Interviewer: What is the target?

Designer: It is the ISPpu9 transposase, or possibly one domain of it.

Interviewer: The target sequence is MAEAKSKLKIINPDAAGIDIGSTVHYVCVPEGRDKQHIQKFGCFTVDLHNLAKWLKKCQVRTVAMESTGVYWIPLFQILESYKFEVKLVNARHVKNVPGRKSDVQDCQWLQQLHSYGLLQGSFRPENLFKISER

The starting design, a 65-residue minibinder, is PIIIETENYRYTIYFYRDEDGELVARVDVRTKDGEDAAQFIWTYKRSELREVLEKIVTVIELFDQ

Predicted complex (target, then binder):
Amino acid sequence: MAEAKSKLKIINPDAAGIDIGSTVHYVCVPEGRDKQHIQKFGCFTVDLHNLAKWLKKCQVRTVAMESTGVYWIPLFQILESYKFEVKLVNARHVKNVPGRKSDVQDCQWLQQLHSYGLLQGSFRPENLFKISER
Amino acid sequence: PIIIETENYRYTIYFYRDEDGELVARVDVRTKDGEDAAQFIWTYKRSELREVLEKIVTVIELFDQ
């Protein structure tokens, strides 16, 4: 809300950012879509379905999350089954070196970057279908 | 590299080819104290150069706002 005076163009207004964890995921949607626009979800299948349903409630259409490691894979599959556009971000291509980063701030950062179109997914469709890259 | 300094940040911008031969733009954002604040890396086609330059401008505006 406070940065609305900037020249920054919102490219993806219905964008969410997800900070992938081994036990919990933190999810940020645009402000105003829920009373609490940042929530955390567990990593069991039922939790991932609840995550996807919450994103639908918040009218999210496109999601950015990191593809480092393997913890993203079950969520990616579920989000695709709910027909979200999912942008898998390669950590080698985006590095956030924060002075004060938390898991909450990480998902907010991803949401912000995605909304401004600054994230590059991992991401040519050809590469996504090449199993050798995972 | 291209260096842009503002009141609060120093941006160092590199254009190069990676080991696969793809064009890469990299922006390192550092505070005036020399601490790393952020790093952005994009691969692109030559036809996308304008879009990459627009992303670089957006990064600068994001941090200087």

Where do they meet?

Designer: The site includes the target's stretch from R92 to P98, its helical W109, Q112, L113 and Y116, its loop from G117 to Q120, and its N-terminal L8 and I11. The binder presents its fourth strand and its helix. All structures and binding effects here are computed, not measured.

Interviewer: What does W42I do to the binder?

Designer: The modelled interface deteriorates sharply. In the starting design, W42 on the fourth strand hydrogen-bonds to the backbone of target L118 and rests against target Q120. Isoleucine is smaller and has no side-chain donor, which may explain why no reliable binding mode emerges. The starting design remains the reference.

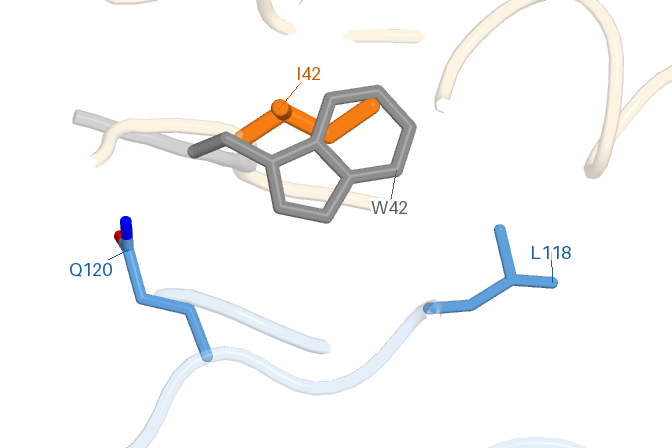
W42I near target L118 and Q120, with the old side chain gray, the new one orange and target residues blue. Dashes in these pictures mark polar contacts in a single prediction; some don't hold up in repeat predictions, and the text doesn't count them.

Interviewer: And D20Y with Q39W?

Designer: This mutant is a better predicted binder and becomes the reference. On the strand, Q39 simply lies against target K95. W39 keeps that contact, reaches target V97, hydrogen-bonds to the backbone of target R92 and pairs backbones with K95. Binder F40 also gains target V94. The indole's broad face and NH plausibly suit this stretch. Loop position 20 makes no lasting target contact either way, though its contribution cannot be separated.

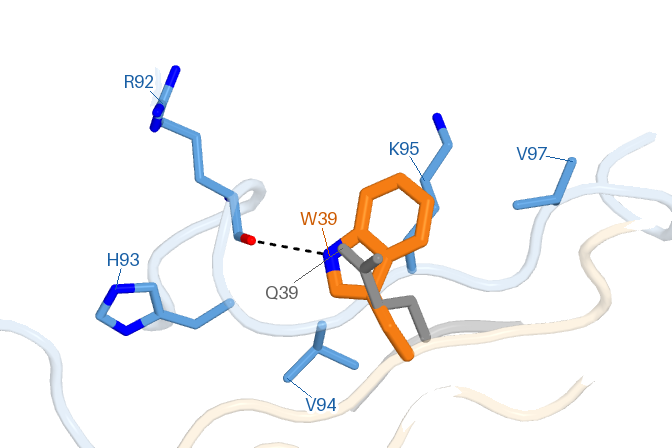
Q39W beside target R92, H93, V94, K95 and V97.

Interviewer: How about F40V with L62V?

Designer: The pair is predicted to be very damaging and is dropped. Binder F40 contacts target V94, W109 and L113, while valine retains only L113. On the helix, V62 keeps target L8 and Y116 but trades W109 for Q112. Despite new contacts from binder D36 and A38, binder W42 loses its packing and K55 its hydrogen bond. Shorter side chains probably underfill the hydrophobic patch.

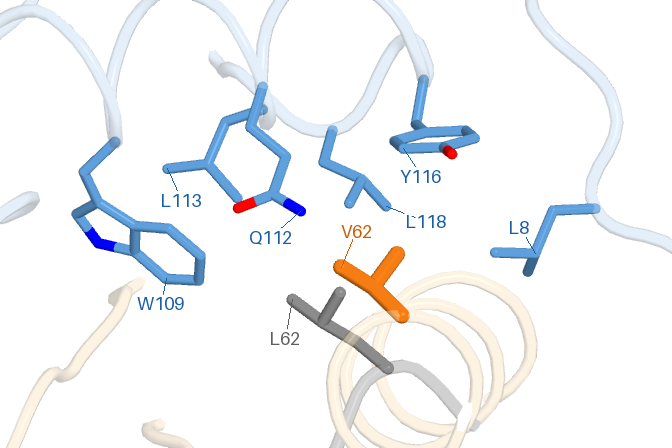
L62V among target L8, W109, Q112, L113, Y116 and L118.

Interviewer: What about F40K alone?

Designer: It is predicted to impair binding severely, so F40 stays. The ring's contacts with target V94, W109 and L113 give way to no dependable placement at all. Burying a charge among those nonpolar side chains is probably costly.

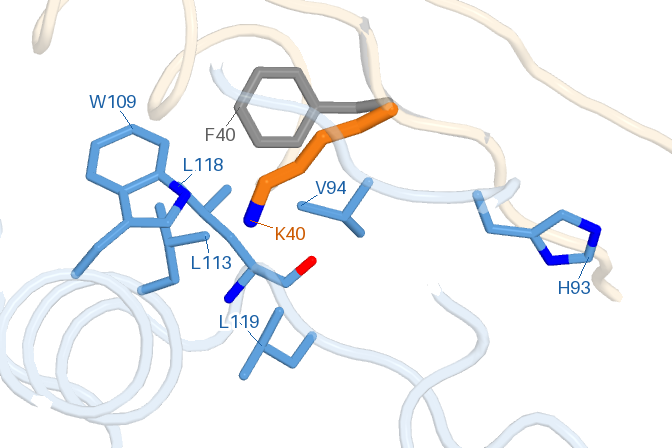
F40K amid target H93, V94, W109, L113, L118 and L119.

Interviewer: What happens with A37F and A38L?

Designer: The mutant is a much poorer predicted binder and is set aside. Binder A37 pairs backbones with target V97, whereas F37 only grazes target P98. L38 settles against P98, and binder F40 loses target V94. The added bulk may pull this end of the strand out of alignment.

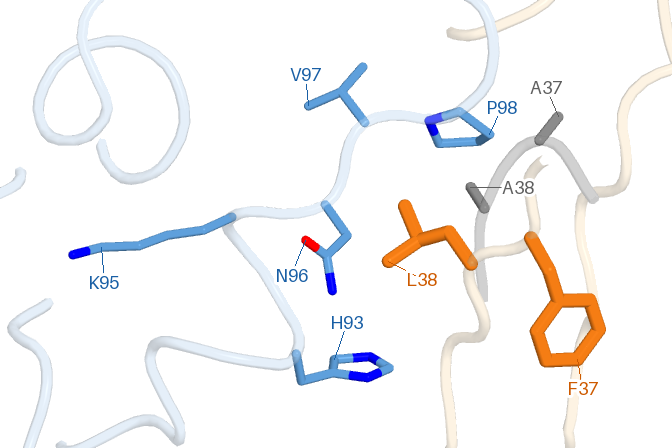
A38L and A37F near target H93, K95, N96, V97 and P98.

Interviewer: And D36E with V59L?

Designer: The modelled interface deteriorates, and the reference stands. In its loop, binder D36 hardly reaches target V97, while E36 forms a salt bridge with target R92. Helix position 59 contacts target L118 either way. Binder W39 now leans on R92 but loses its hydrogen bonds and its packing with target K95, which the salt bridge apparently cannot offset.

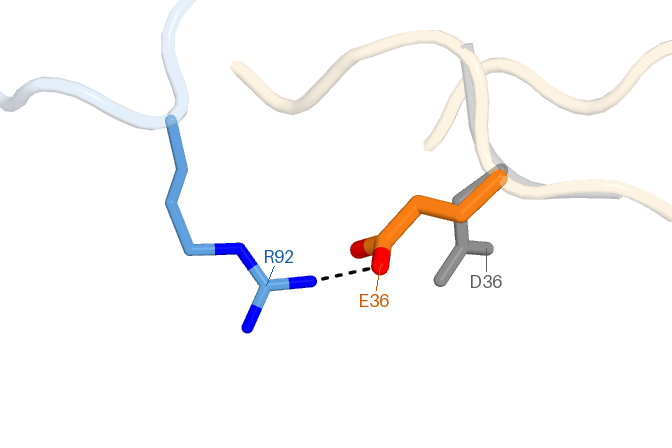
D36E beside target R92.

Interviewer: What does E54R do?

Designer: It is predicted to be advantageous, giving a new reference. On the helix, E54 has no persistent target contact. R54 lies against target I11 and hydrogen-bonds to the backbones of target Y116 and G117, although binder K55 loses its own bond to G117. Arginine's reach and donor groups probably suit those backbone carbonyls, to which glutamate cannot donate.

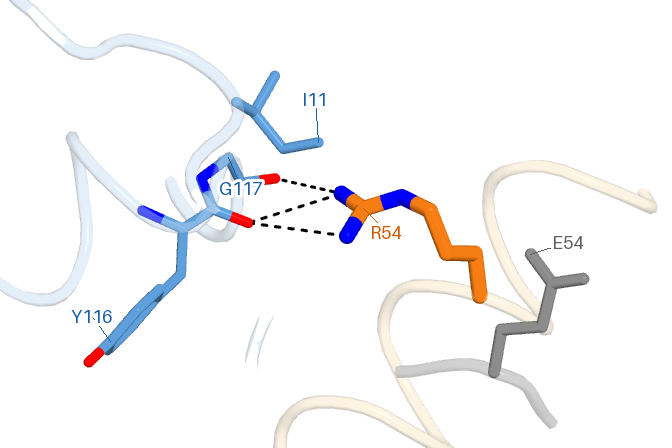
E54R with target I11, Y116 and G117.

Interviewer: And A37P?

Designer: Predicted binding is greatly impaired, so alanine stays. The backbone bond to target V97 disappears, the binder shifts, and its F40 loses target W109. Proline lacks a backbone NH and restricts the chain's shape, and either could disrupt strand pairing.

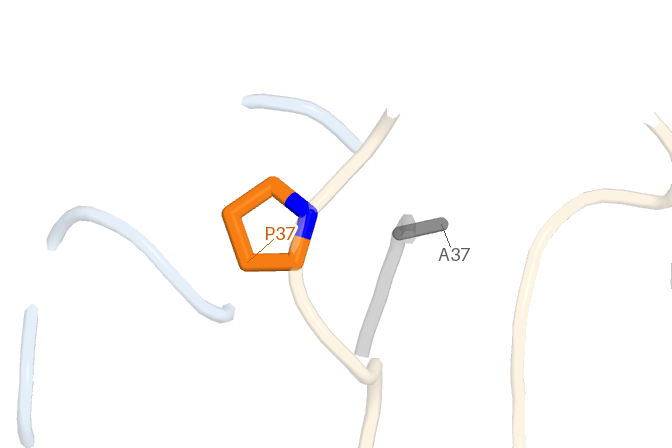
A37P, with no target residue close enough to be drawn.

Interviewer: How do E22L, F40Y and T43S fare together?

Designer: They make a poorer predicted binder and are not kept. Position 22, on the third strand, has no stable target contact either way, and S43 preserves threonine's hydrogen bonds to target Q120. Y40 keeps target V94 and L113 but loses W109, while binder L62 loses target Y116. The added hydroxyl may fit the nonpolar patch poorly, though this mutant does not isolate it.

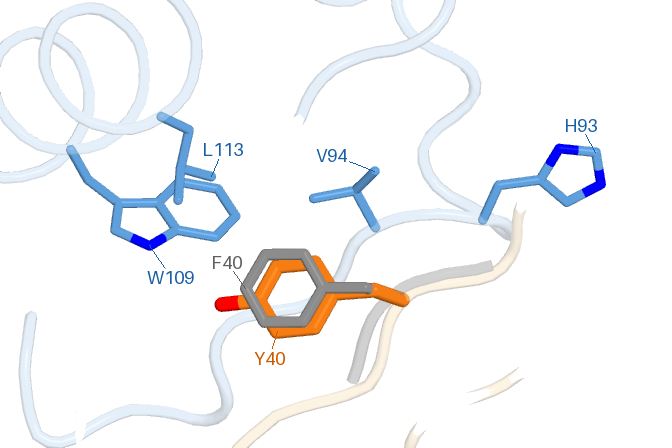
F40Y near target H93, V94, W109 and L113.

Interviewer: What about D33S, K55R and E61D?

Designer: The modelled interface improves, and all three enter the reference. On the helix, R55 keeps lysine's contact with target L118 and restores the hydrogen bond to the backbone of target G117. Position 61 still rests on target L8, and loop position 33 still has no regular partner. The restored bond is a plausible cause, but the credit is shared.

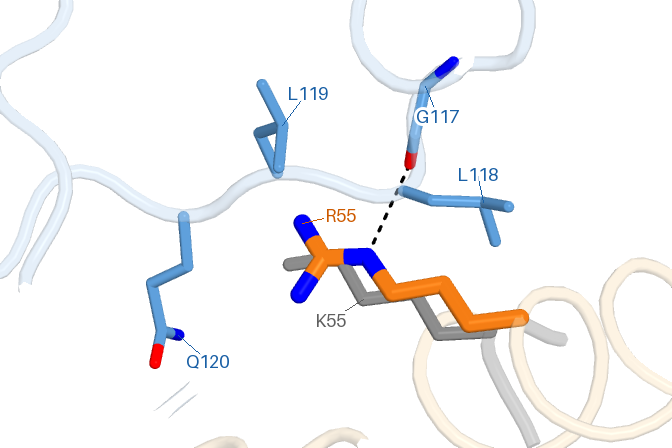
K55R alongside target G117, L118, L119 and Q120.

Interviewer: And W39Y with L62N?

Designer: The combination is predicted to be highly damaging and is discarded. Binder W39 engages target R92 and K95, and binder L62 contacts target L8, W109 and Y116, but the mutant finds no convincing pose. Tyrosine may not reproduce the indole's hydrogen bond, and asparagine brings polarity to a hydrophobic patch.

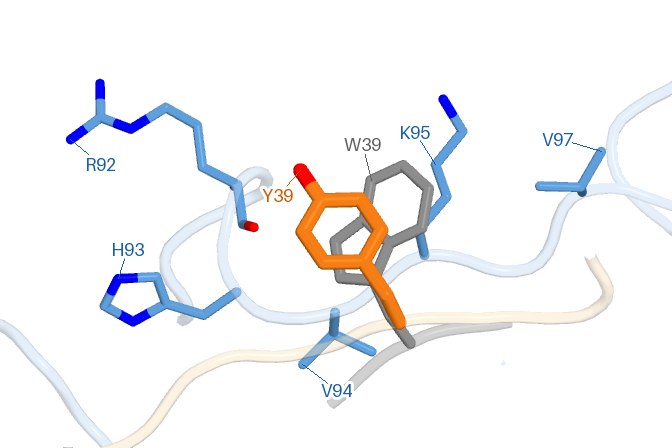
W39Y near target R92, H93, V94, K95 and V97.

Interviewer: What if W39Y comes with R54L and L62S?

Designer: The modelled interface deteriorates badly, leaving the reference unchanged. Again no trustworthy pose appears. Binder R54 only brushes target I11 in this reference, so losing W39 and L62 seems likelier to matter. Both mutants containing Y39 also make position 62 polar, so tyrosine's own effect is unknown.

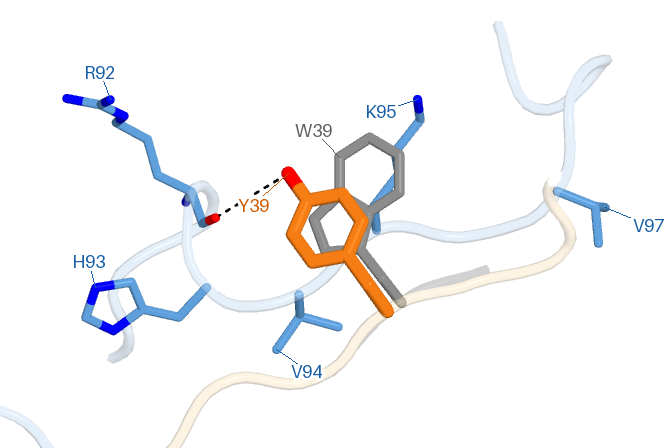
W39Y with target R92, H93, V94, K95 and V97.

Interviewer: How about I41F, F63M and Q65N?

Designer: This is a far poorer predicted binder and goes no further. F41 keeps isoleucine's backbone bond and packing with target H93. On the helix, F63 sits against target W109, which methionine scarcely reaches. Terminal N65 exchanges faint contacts with target S6 and L8 for packing on A4. Lost aromatic packing may contribute, but the contacts do not fully explain so large a decline.

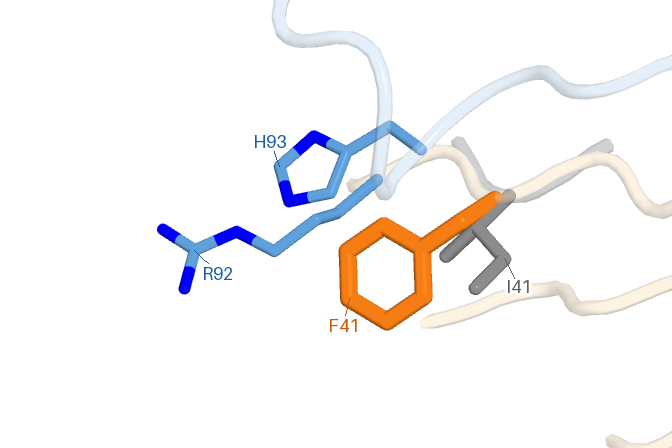
I41F beside target R92 and H93.

Interviewer: And R54L with T58W?

Designer: They are predicted to impair binding heavily and are left out. L54 loses arginine's faint contact with target I11. On the helix, W58 adds target L8 to threonine's contact with target L118, and binder D36 and W39 gain target V97. However, binder R55 loses its bond to target G117, and binder V59 loses L118. The large ring may crowd its neighbors away.

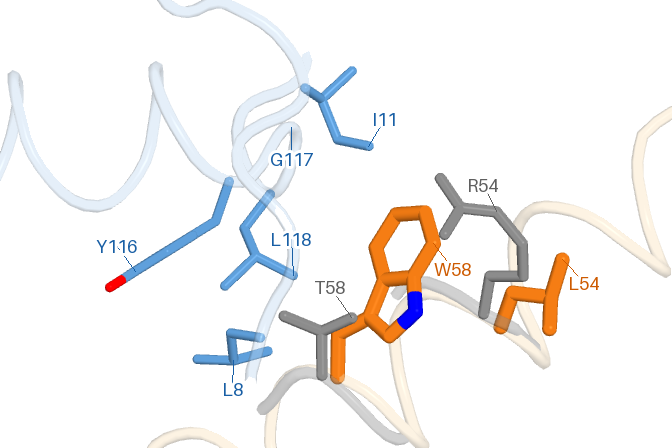
T58W and R54L among target L8, I11, Y116, G117 and L118.

Interviewer: What do W39E, W42F and D61L do?

Designer: The modelled interface deteriorates drastically, so none is retained. No credible pose remains to replace binder W39's contacts with target R92 and K95, W42's with target L118 and Q120, or D61's with target L8. Removing both indoles, and their hydrogen bonds to target backbone, is the likeliest explanation.

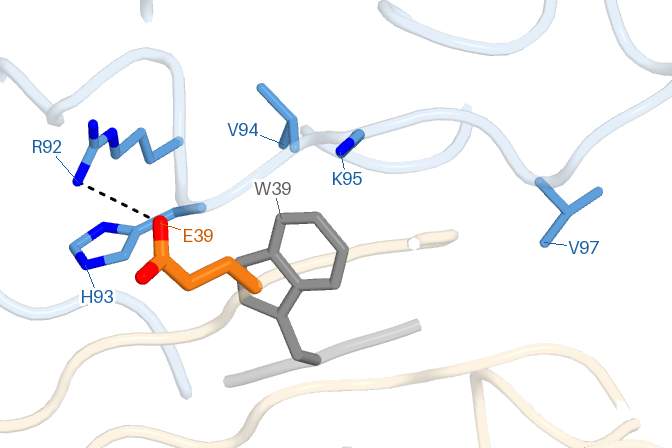
W39E near target R92, H93, V94, K95 and V97.

Interviewer: And V24A, W39R and D61E?

Designer: The mutant is a poorer predicted binder and does not replace the reference. R39 keeps the backbone pairing with target K95 but loses tryptophan's packing there and its bond to target R92. It also puts a positive charge near K95, which probably repels it. Binder F40 loses target W109. Position 61 still contacts target L8, and third-strand position 24 has no consistent target contact either way.

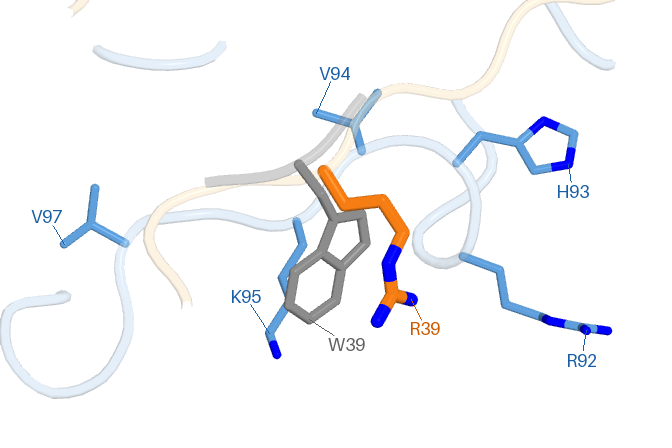
W39R beside target R92, H93, V94, K95 and V97.

Interviewer: Which design is best overall?

Designer: The one carrying D20Y, D33S, Q39W, E54R, K55R and E61D. It is a far better predicted binder than the starting design, with a confidently modelled interface.

Its sequence is PIIIETENYRYTIYFYRDEYGELVARVDVRTKSGEDAAWFIWTYKRSELREVLRRIVTVIDLFDQ

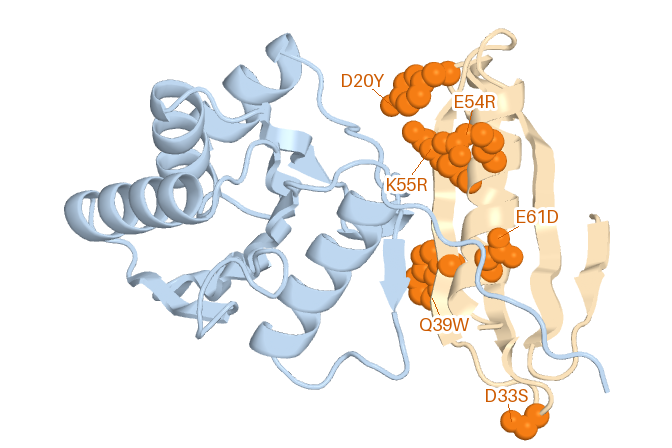
The final complex, with the target pale blue, the binder pale orange and side chains that differ from the start as orange spheres.

Interviewer: What does this target want from a binder?

Designer: The predictions favor a strand whose backbone pairs with target V97, K95 and H93 through binder positions 37, 39 and 41, with T43 bonding to target Q120. They favor tryptophan at 39 and 42, each combining packing with a hydrogen bond to target backbone. Binder F40, L62 and F63 cover the hydrophobic surface around target W109, while the compact T58 and V59 meet target L118. Arginine is favored at 54 and 55, near the backbone of target G117, though only R55 keeps that bond in the final model.

The predictions argue against proline at 37, isoleucine at 42 and lysine at 40. Less certainly, because these replacements come in combinations, they disfavor bulk at 37, 38 and 58, charge at 39, and smaller or polar side chains at 62.